Designing a minibinder against an archaeal DUF2190 family protein

An arginine on a strand stands out in this site on an archaeal DUF2190 family protein, where everything else comes from loops carrying a mix of charged, polar and hydrophobic side chains.

The target sequence: MPNRTIVLKGTGIRKERVGLGAITPGELVSINSSDQYIRHAVAQGNARKIFVVEDDLQGNDIDDDYITLNQVQANVMHSGEEVYAWLAILENVAIGAALVSAGNGQLQAYVAPVSAEGSPLYTETHDSNVIVAYALEAVDLSTSGTAKSRIEVEIA

The starting 67-residue minibinder: SPPPLSRAEMKRLQLFLDNVSIIKRKIERAGDSPAGQALKQKLRQLIEESPEEQRLNQRHQEYMRQQ

Predicted starting complex, target first:
Amino acid sequence: MPNRTIVLKGTGIRKERVGLGAITPGELVSINSSDQYIRHAVAQGNARKIFVVEDDLQGNDIDDDYITLNQVQANVMHSGEEVYAWLAILENVAIGAALVSAGNGQLQAYVAPVSAEGSPLYTETHDSNVIVAYALEAVDLSTSGTAKSRIEVEIA
Amino acid sequence: SPPPLSRAEMKRLQLFLDNVSIIKRKIERAGDSPAGQALKQKLRQLIEESPEEQRLNQRHQEYMRQQ
Repeated sequence: MPNRTIVLKGTGIRKERVGLGAITPGELVSINSSDQYIRHAVAQGNARKIFVVEDDLQGNDIDDDYITLNQVQANVMHSGEEVYAWLAILENVAIGAALVSAGNGQLQAYVAPVSAEGSPLYTETHDSNVIVAYALEAVDLSTSGTAKSRIEVEIA
Repeated sequence: SPPPLSRAEMKRLQLFLDNVSIIKRKIERAGDSPAGQALKQKLRQLIEESPEEQRLNQRHQEYMRQQ
């Protein structure tokens, strides 16, 4: 059955803030210096695990966007809780893949940095400060062009 | 001054800009590899197939400039 909510397991802590820009349920957000939600912008950057949820009190579902300066419903999620998050286009992730911010409110597989000589700096380790979640299902968008998909994840 | 983009027009523009940004970052990581060259071709196709989104971007930029 398709998921109809962003929070799949757990309760999180619901916190409402004015949003800047258009924001879609399932996107990862950060808080700017004006205490507003913005989509998390820095690929592989540090992130609090804050996910935008559907505005169900207005009768909206997970595909109904917030527009700029709307009050945005978001949940601060705890480790082990489960979320229906956005996966960036062209990603191919396996179950258990470590996921980080892709920028633009979406997630991507962790990409290890490389040395100046081109060798990976982290062959079997992750920078745990940047890991947002782990994939609970395999999703392959590598041949799907610009089609987007959400993915079930467990918060790191 | 031009009117602001509608909700639907802004969503369409934002999706296009997000996709361009994501593909560009993947190109940067892939370098001159065959995968990188394939991504460059996908980016060209996306841009060439998106004349309306380019017009929306121009309208939006002009609106912002006049505010």

All structures and outcomes here are computed predictions, not measurements. Each candidate is made from the parent, meaning the best design so far. Changes are always in the binder, and lie in its first helix unless stated otherwise.

Is predicted binding to the target preserved in the K26I candidate? No, it is greatly reduced. Binder K26 lies against target L90 and forms a salt bridge with target E91. Isoleucine cannot pair with that charge, which may be why the candidate has no reliable pose.

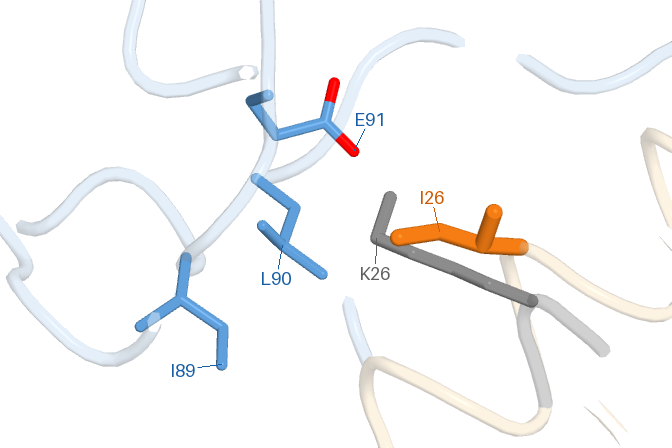
K26I near target I89, L90 and E91, with the old side chain gray, the new one orange and target residues blue. Throughout, dashed lines are the polar contacts of just the one model drawn; the text counts only contacts that most of the models share.

Would L15R with D18A help or hurt the modelled interaction? Hurt, badly. Binder L15 only grazes target K148, while binder D18 forms a salt bridge with target R39 and a hydrogen bond with target N104. The candidate cannot be placed with confidence. Losing the acid, adding a positive charge near a lysine, or both could be responsible.

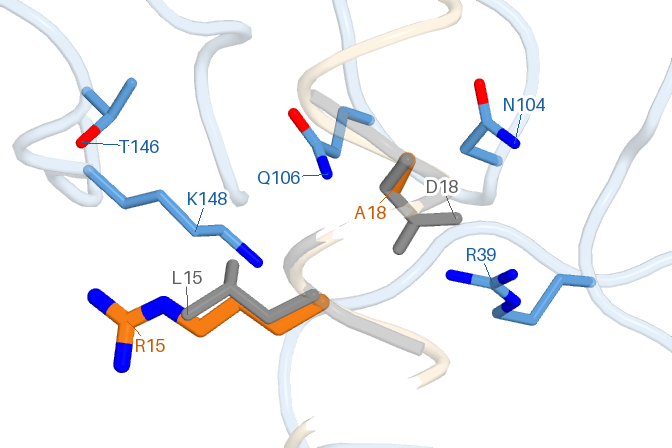
L15R and D18A laid onto the parent's pose, with target R39, N104 and K148.

Is R25Y predicted to make a stronger binder? No, it is expected to bind about as well, so the parent stays. Binder R25 hydrogen-bonds to target N104 and the backbone of A102, whereas tyrosine rests on target A43 and Q108. Elsewhere, binder K42 gains packing with target L90, binder K11 loses packing with target D65, and binder D18 loses its hydrogen bond to target N104. Gains and losses seem to cancel.

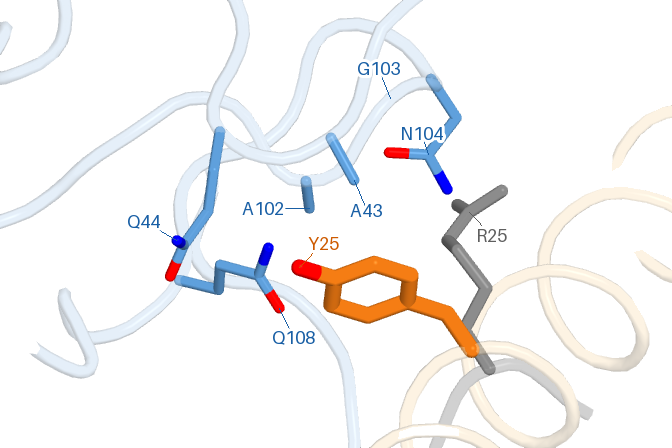
R25Y with target A43, A102, N104 and Q108.

Does predicted binding survive K26E? No, it falls sharply, and no dependable pose emerges. An acid replaces the lysine that pairs with target E91, probably turning attraction into repulsion. Together with K26I, this suggests that the positive charge matters.

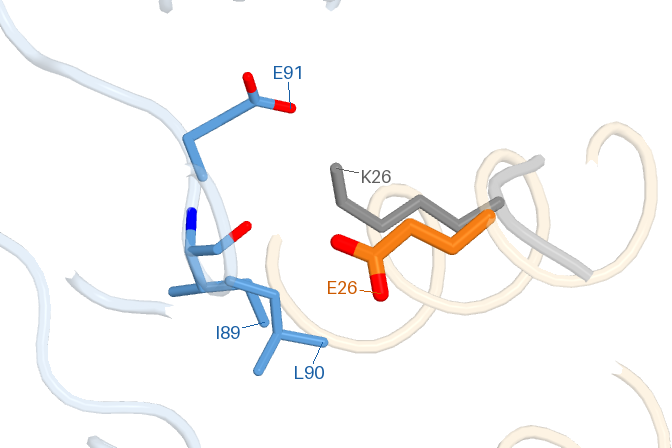
K26E laid onto the parent's pose, with target I89, L90 and E91.

Would N19W help or hurt the computed interaction? Hurt, by a wide margin. Binder N19 fits against target I89 and T146. Tryptophan may be too bulky for that space, though the candidate's placement is too uncertain to show it.

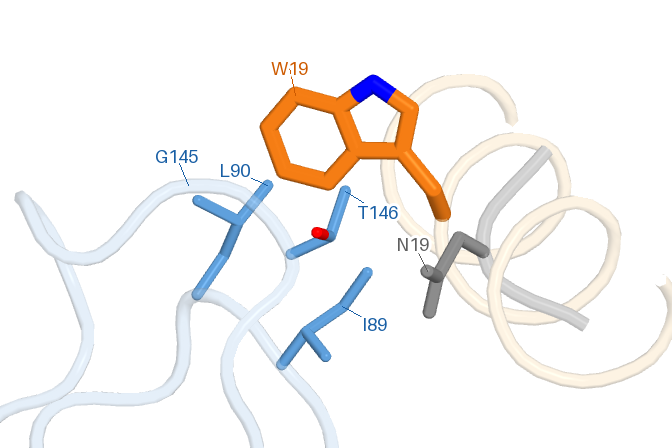
N19W with target I89, L90, G145 and T146.

Is the candidate with Q14S and R29I a stronger binder in the prediction? No, it is weaker. Binder Q14 hydrogen-bonds to the backbone of target A22 and leans on target R39; the shorter serine loses the bond and hardly reaches the arginine. Binder I29 still touches target V111, as R29 does. Packing between binder K11 and target D65 also goes, as does the hydrogen bond from binder R25 to target N104. Neither change can be blamed alone.

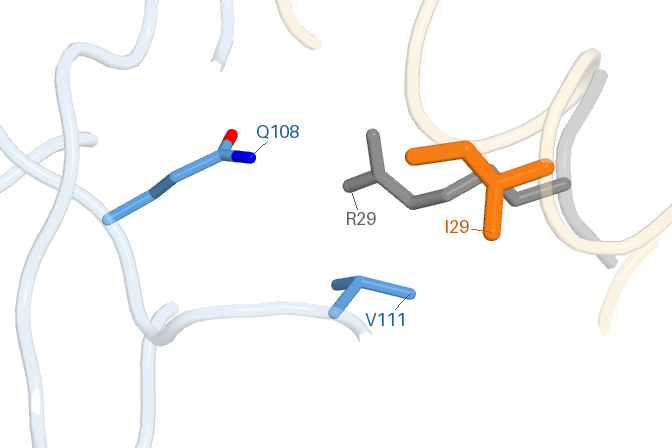
R29I with target Q108 and V111.

Is modelled binding preserved with R29K? No, it is reduced. Binder R29 lies on target V111, and the lysine candidate has no trustworthy pose. Since the charge is unchanged, arginine's reach or its flat guanidinium group may be what counts.

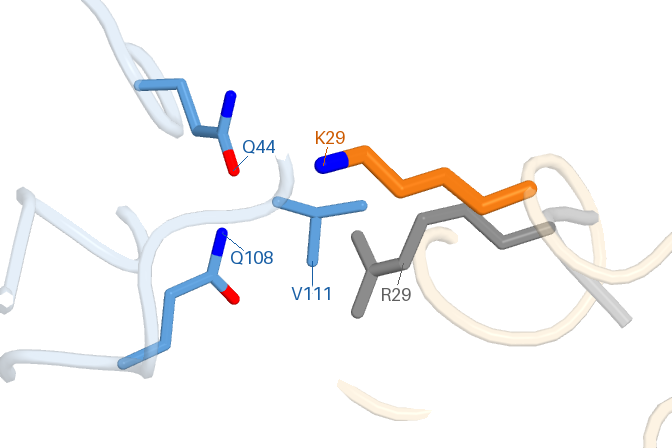
R29K with target Q44, Q108 and V111.

Would D18Q help or hurt predicted binding? Hurt, severely, leaving the binder's position uncertain. Glutamine can still form hydrogen bonds, but it is longer than aspartate and cannot form the salt bridge to target R39. Replacing binder D18 is thus damaging even without L15R.

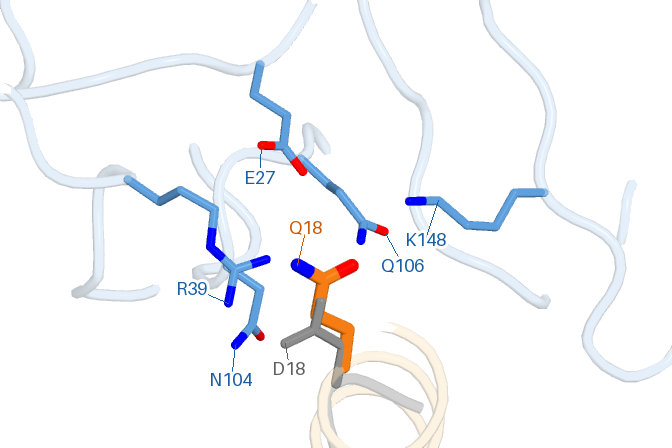
D18Q laid onto the parent's pose, with target E27, R39 and N104.

Do R7K and R25F together make a stronger binder? Yes, predicted binding is stronger, and this candidate becomes the parent. Binder K7 keeps the arginine's contact with target I67. Binder F25 trades hydrogen bonds to target A102 and N104 for packing against target A43, Q44 and Q108, while binder D18 loses its hydrogen bond to target N104. A ring plausibly suits this patch, but tyrosine packs similarly without a gain, so the benefit could come from the absent hydroxyl, from R7K, or from both.

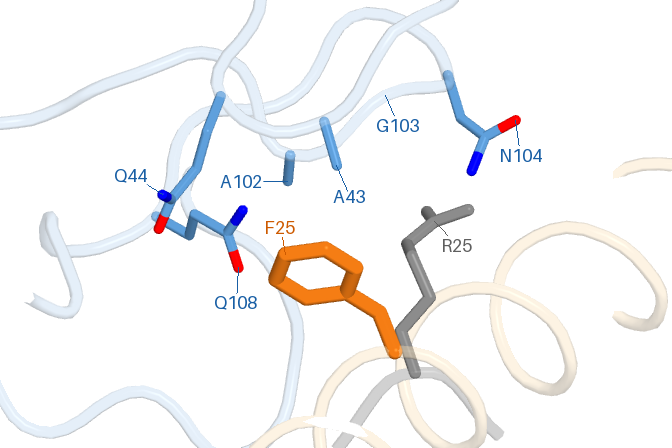
R25F with target A43, Q44, A102, N104 and Q108.

Is computed binding preserved when R29Q joins K42L, a change in the second helix? No, it drops steeply. In this parent, binder R29 both touches target V111 and hydrogen-bonds to its backbone; glutamine keeps only the packing. Binder L42 settles on target L90, which K42 merely brushes, and binder Q14 gains contact with target A22. The lost bond may outweigh these additions, but the two changes are not separated.

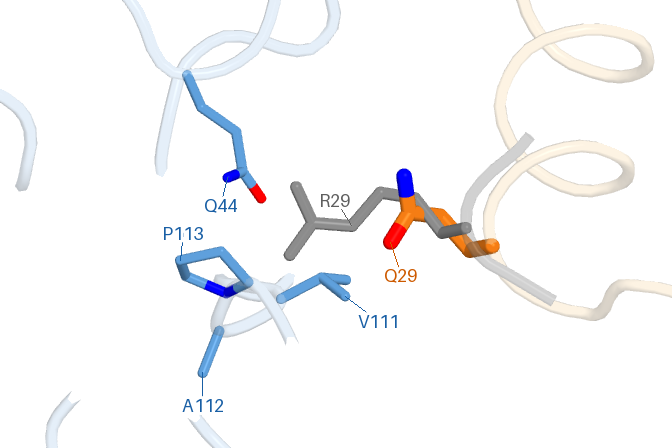
R29Q with target V111, A112 and P113.

Would I22L help or hurt the modelled interaction? Hurt, and greatly. Both side chains sit against target A88 and I89, and binder I23 even gains contact with target L90. The contacts do not explain the loss, though isoleucine's branching may fit better.

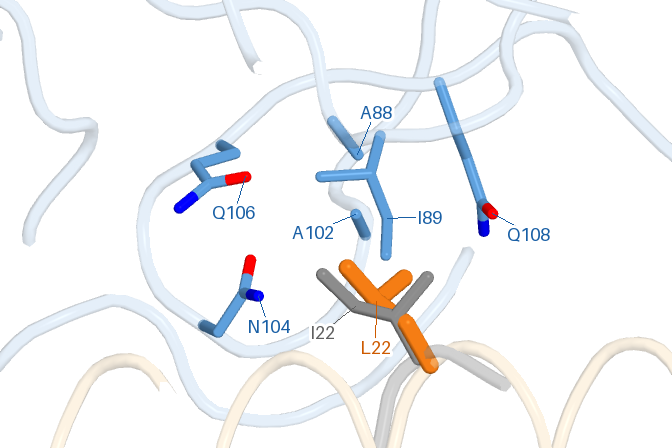
I22L with target A88, I89 and N104.

Is the R29N candidate expected to bind more strongly? No, more weakly. Asparagine still touches target V111 but lacks the hydrogen bond to its backbone, again suggesting that arginine's length and tip suit this loop.

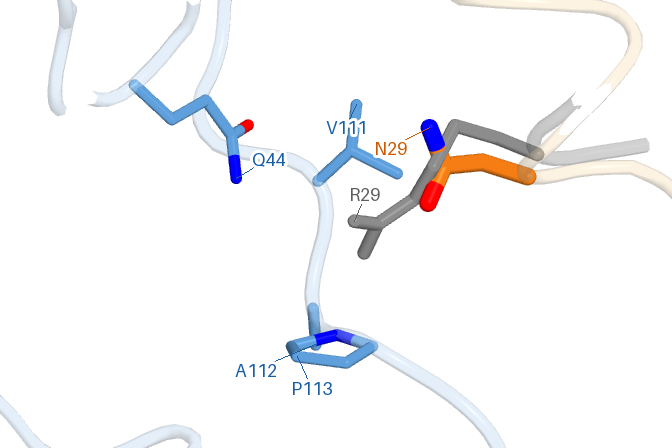
R29N with target V111, A112 and P113.

Is predicted binding preserved with Q14K? Preserved and improved, so the change is carried forward. Binder K14 gives up the hydrogen bond to the backbone of target A22, but lies against target A22 and R39, hydrogen-bonds to T24 and forms a salt bridge with E27. Nearby, binder K7 gains packing and a backbone hydrogen bond with target D65, and binder K11 bonds to the backbone of target D63. These gains apparently outweigh the new lysine's closeness to the positive target R39 and K148.

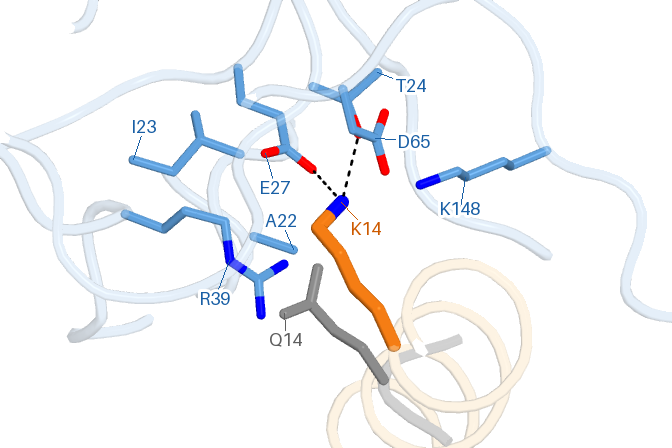
Q14K with target A22, T24, E27, R39 and K148.

Would K11R with the second-helix change K42Q help or hurt the computed interaction? Hurt, heavily, with no convincing pose left. In the parent, binder K11 forms a salt bridge with target D65 and bonds to the backbone of D63, while binder K42 now rests on target L90. Arginine may fit the acidic loop poorly despite its charge, or glutamine may weaken the contact with the leucine; either could explain the result.

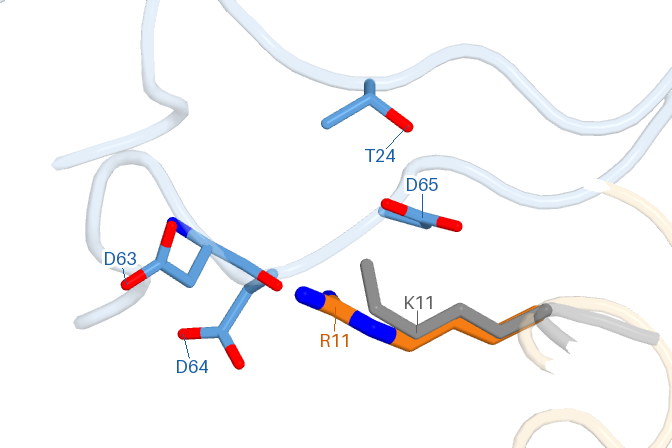
K11R laid onto the parent's pose, with target D63, D64 and D65.

Is D18Y a stronger binder in the prediction? No, it is far weaker and cannot be reliably positioned. Binder D18 sits near the like charge of target E27, yet it pairs with target R39 and touches N104. As with alanine and glutamine, losing that salt bridge is a likely cost, and the ring may add crowding.

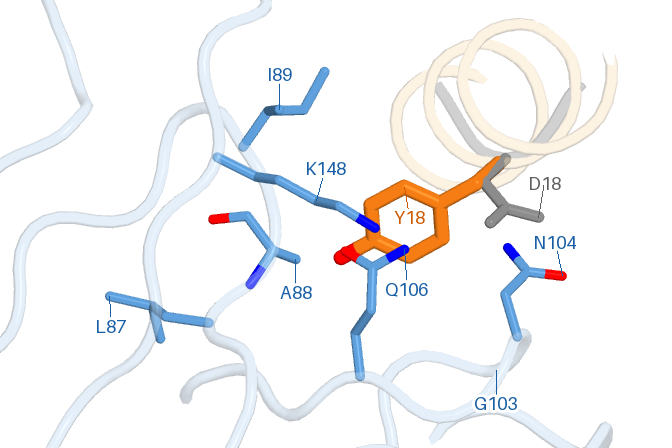
D18Y laid onto the parent's pose, with target I89, N104, Q106 and K148.

Is modelled binding preserved in the L15E candidate? Preserved and improved, and the change is kept. By now binder L15 lies against target K148, and glutamate retains that contact, while binder K11 loses its hydrogen bond to the backbone of target D63. Attraction between the acid and the target lysine is a reasonable inference, although no salt bridge appears.

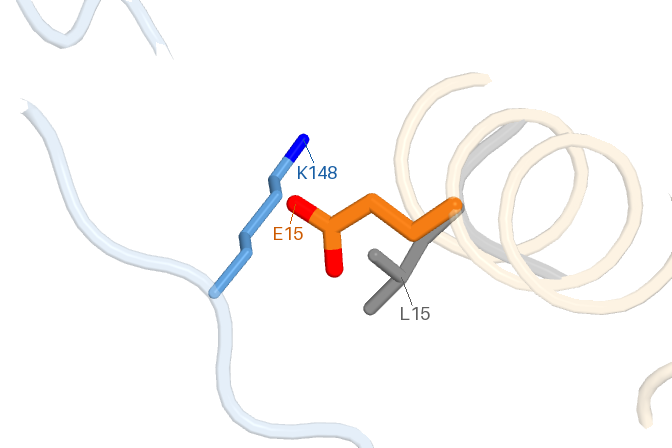
L15E with target K148.

This candidate is the best overall. It carries R7K, Q14K, L15E and R25F, has a confidently modelled interface, and is predicted to bind far better than the starting design.

Its sequence: SPPPLSKAEMKRLKEFLDNVSIIKFKIERAGDSPAGQALKQKLRQLIEESPEEQRLNQRHQEYMRQQ

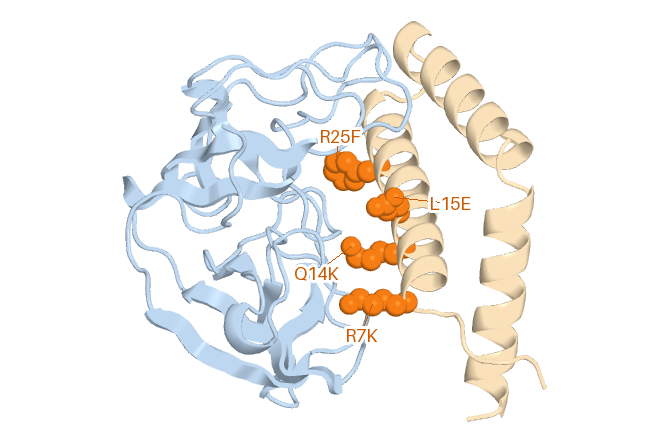
The final complex, with the target pale blue, the binder pale orange and the side chains of R7K, Q14K, L15E and R25F as orange spheres.

The predictions favor a helix whose charges complement the target's: binder D18 facing target R39, binder K26 facing target E91, binder K14 reaching target T24 and E27, and binder E15 beside target K148. Binder K7 and K11 meet the loop around target D65, and binder K42 touches target L90, though none of these three is tested alone.

For packing, they favor a small side chain like asparagine at binder position 19 and isoleucine at 22, both against target I89, and arginine at 29 to lie on target V111 and P113 and bond to the V111 backbone. An aromatic ring at binder position 25 is accommodated by target A43 and its neighbors, with phenylalanine favored in combination with K7. They argue against removing the charge at binder positions 18 or 26, adding great bulk at 19, and replacing the arginine at 29. Even conservative swaps deserve caution, since I22L and R29K each weaken predicted binding.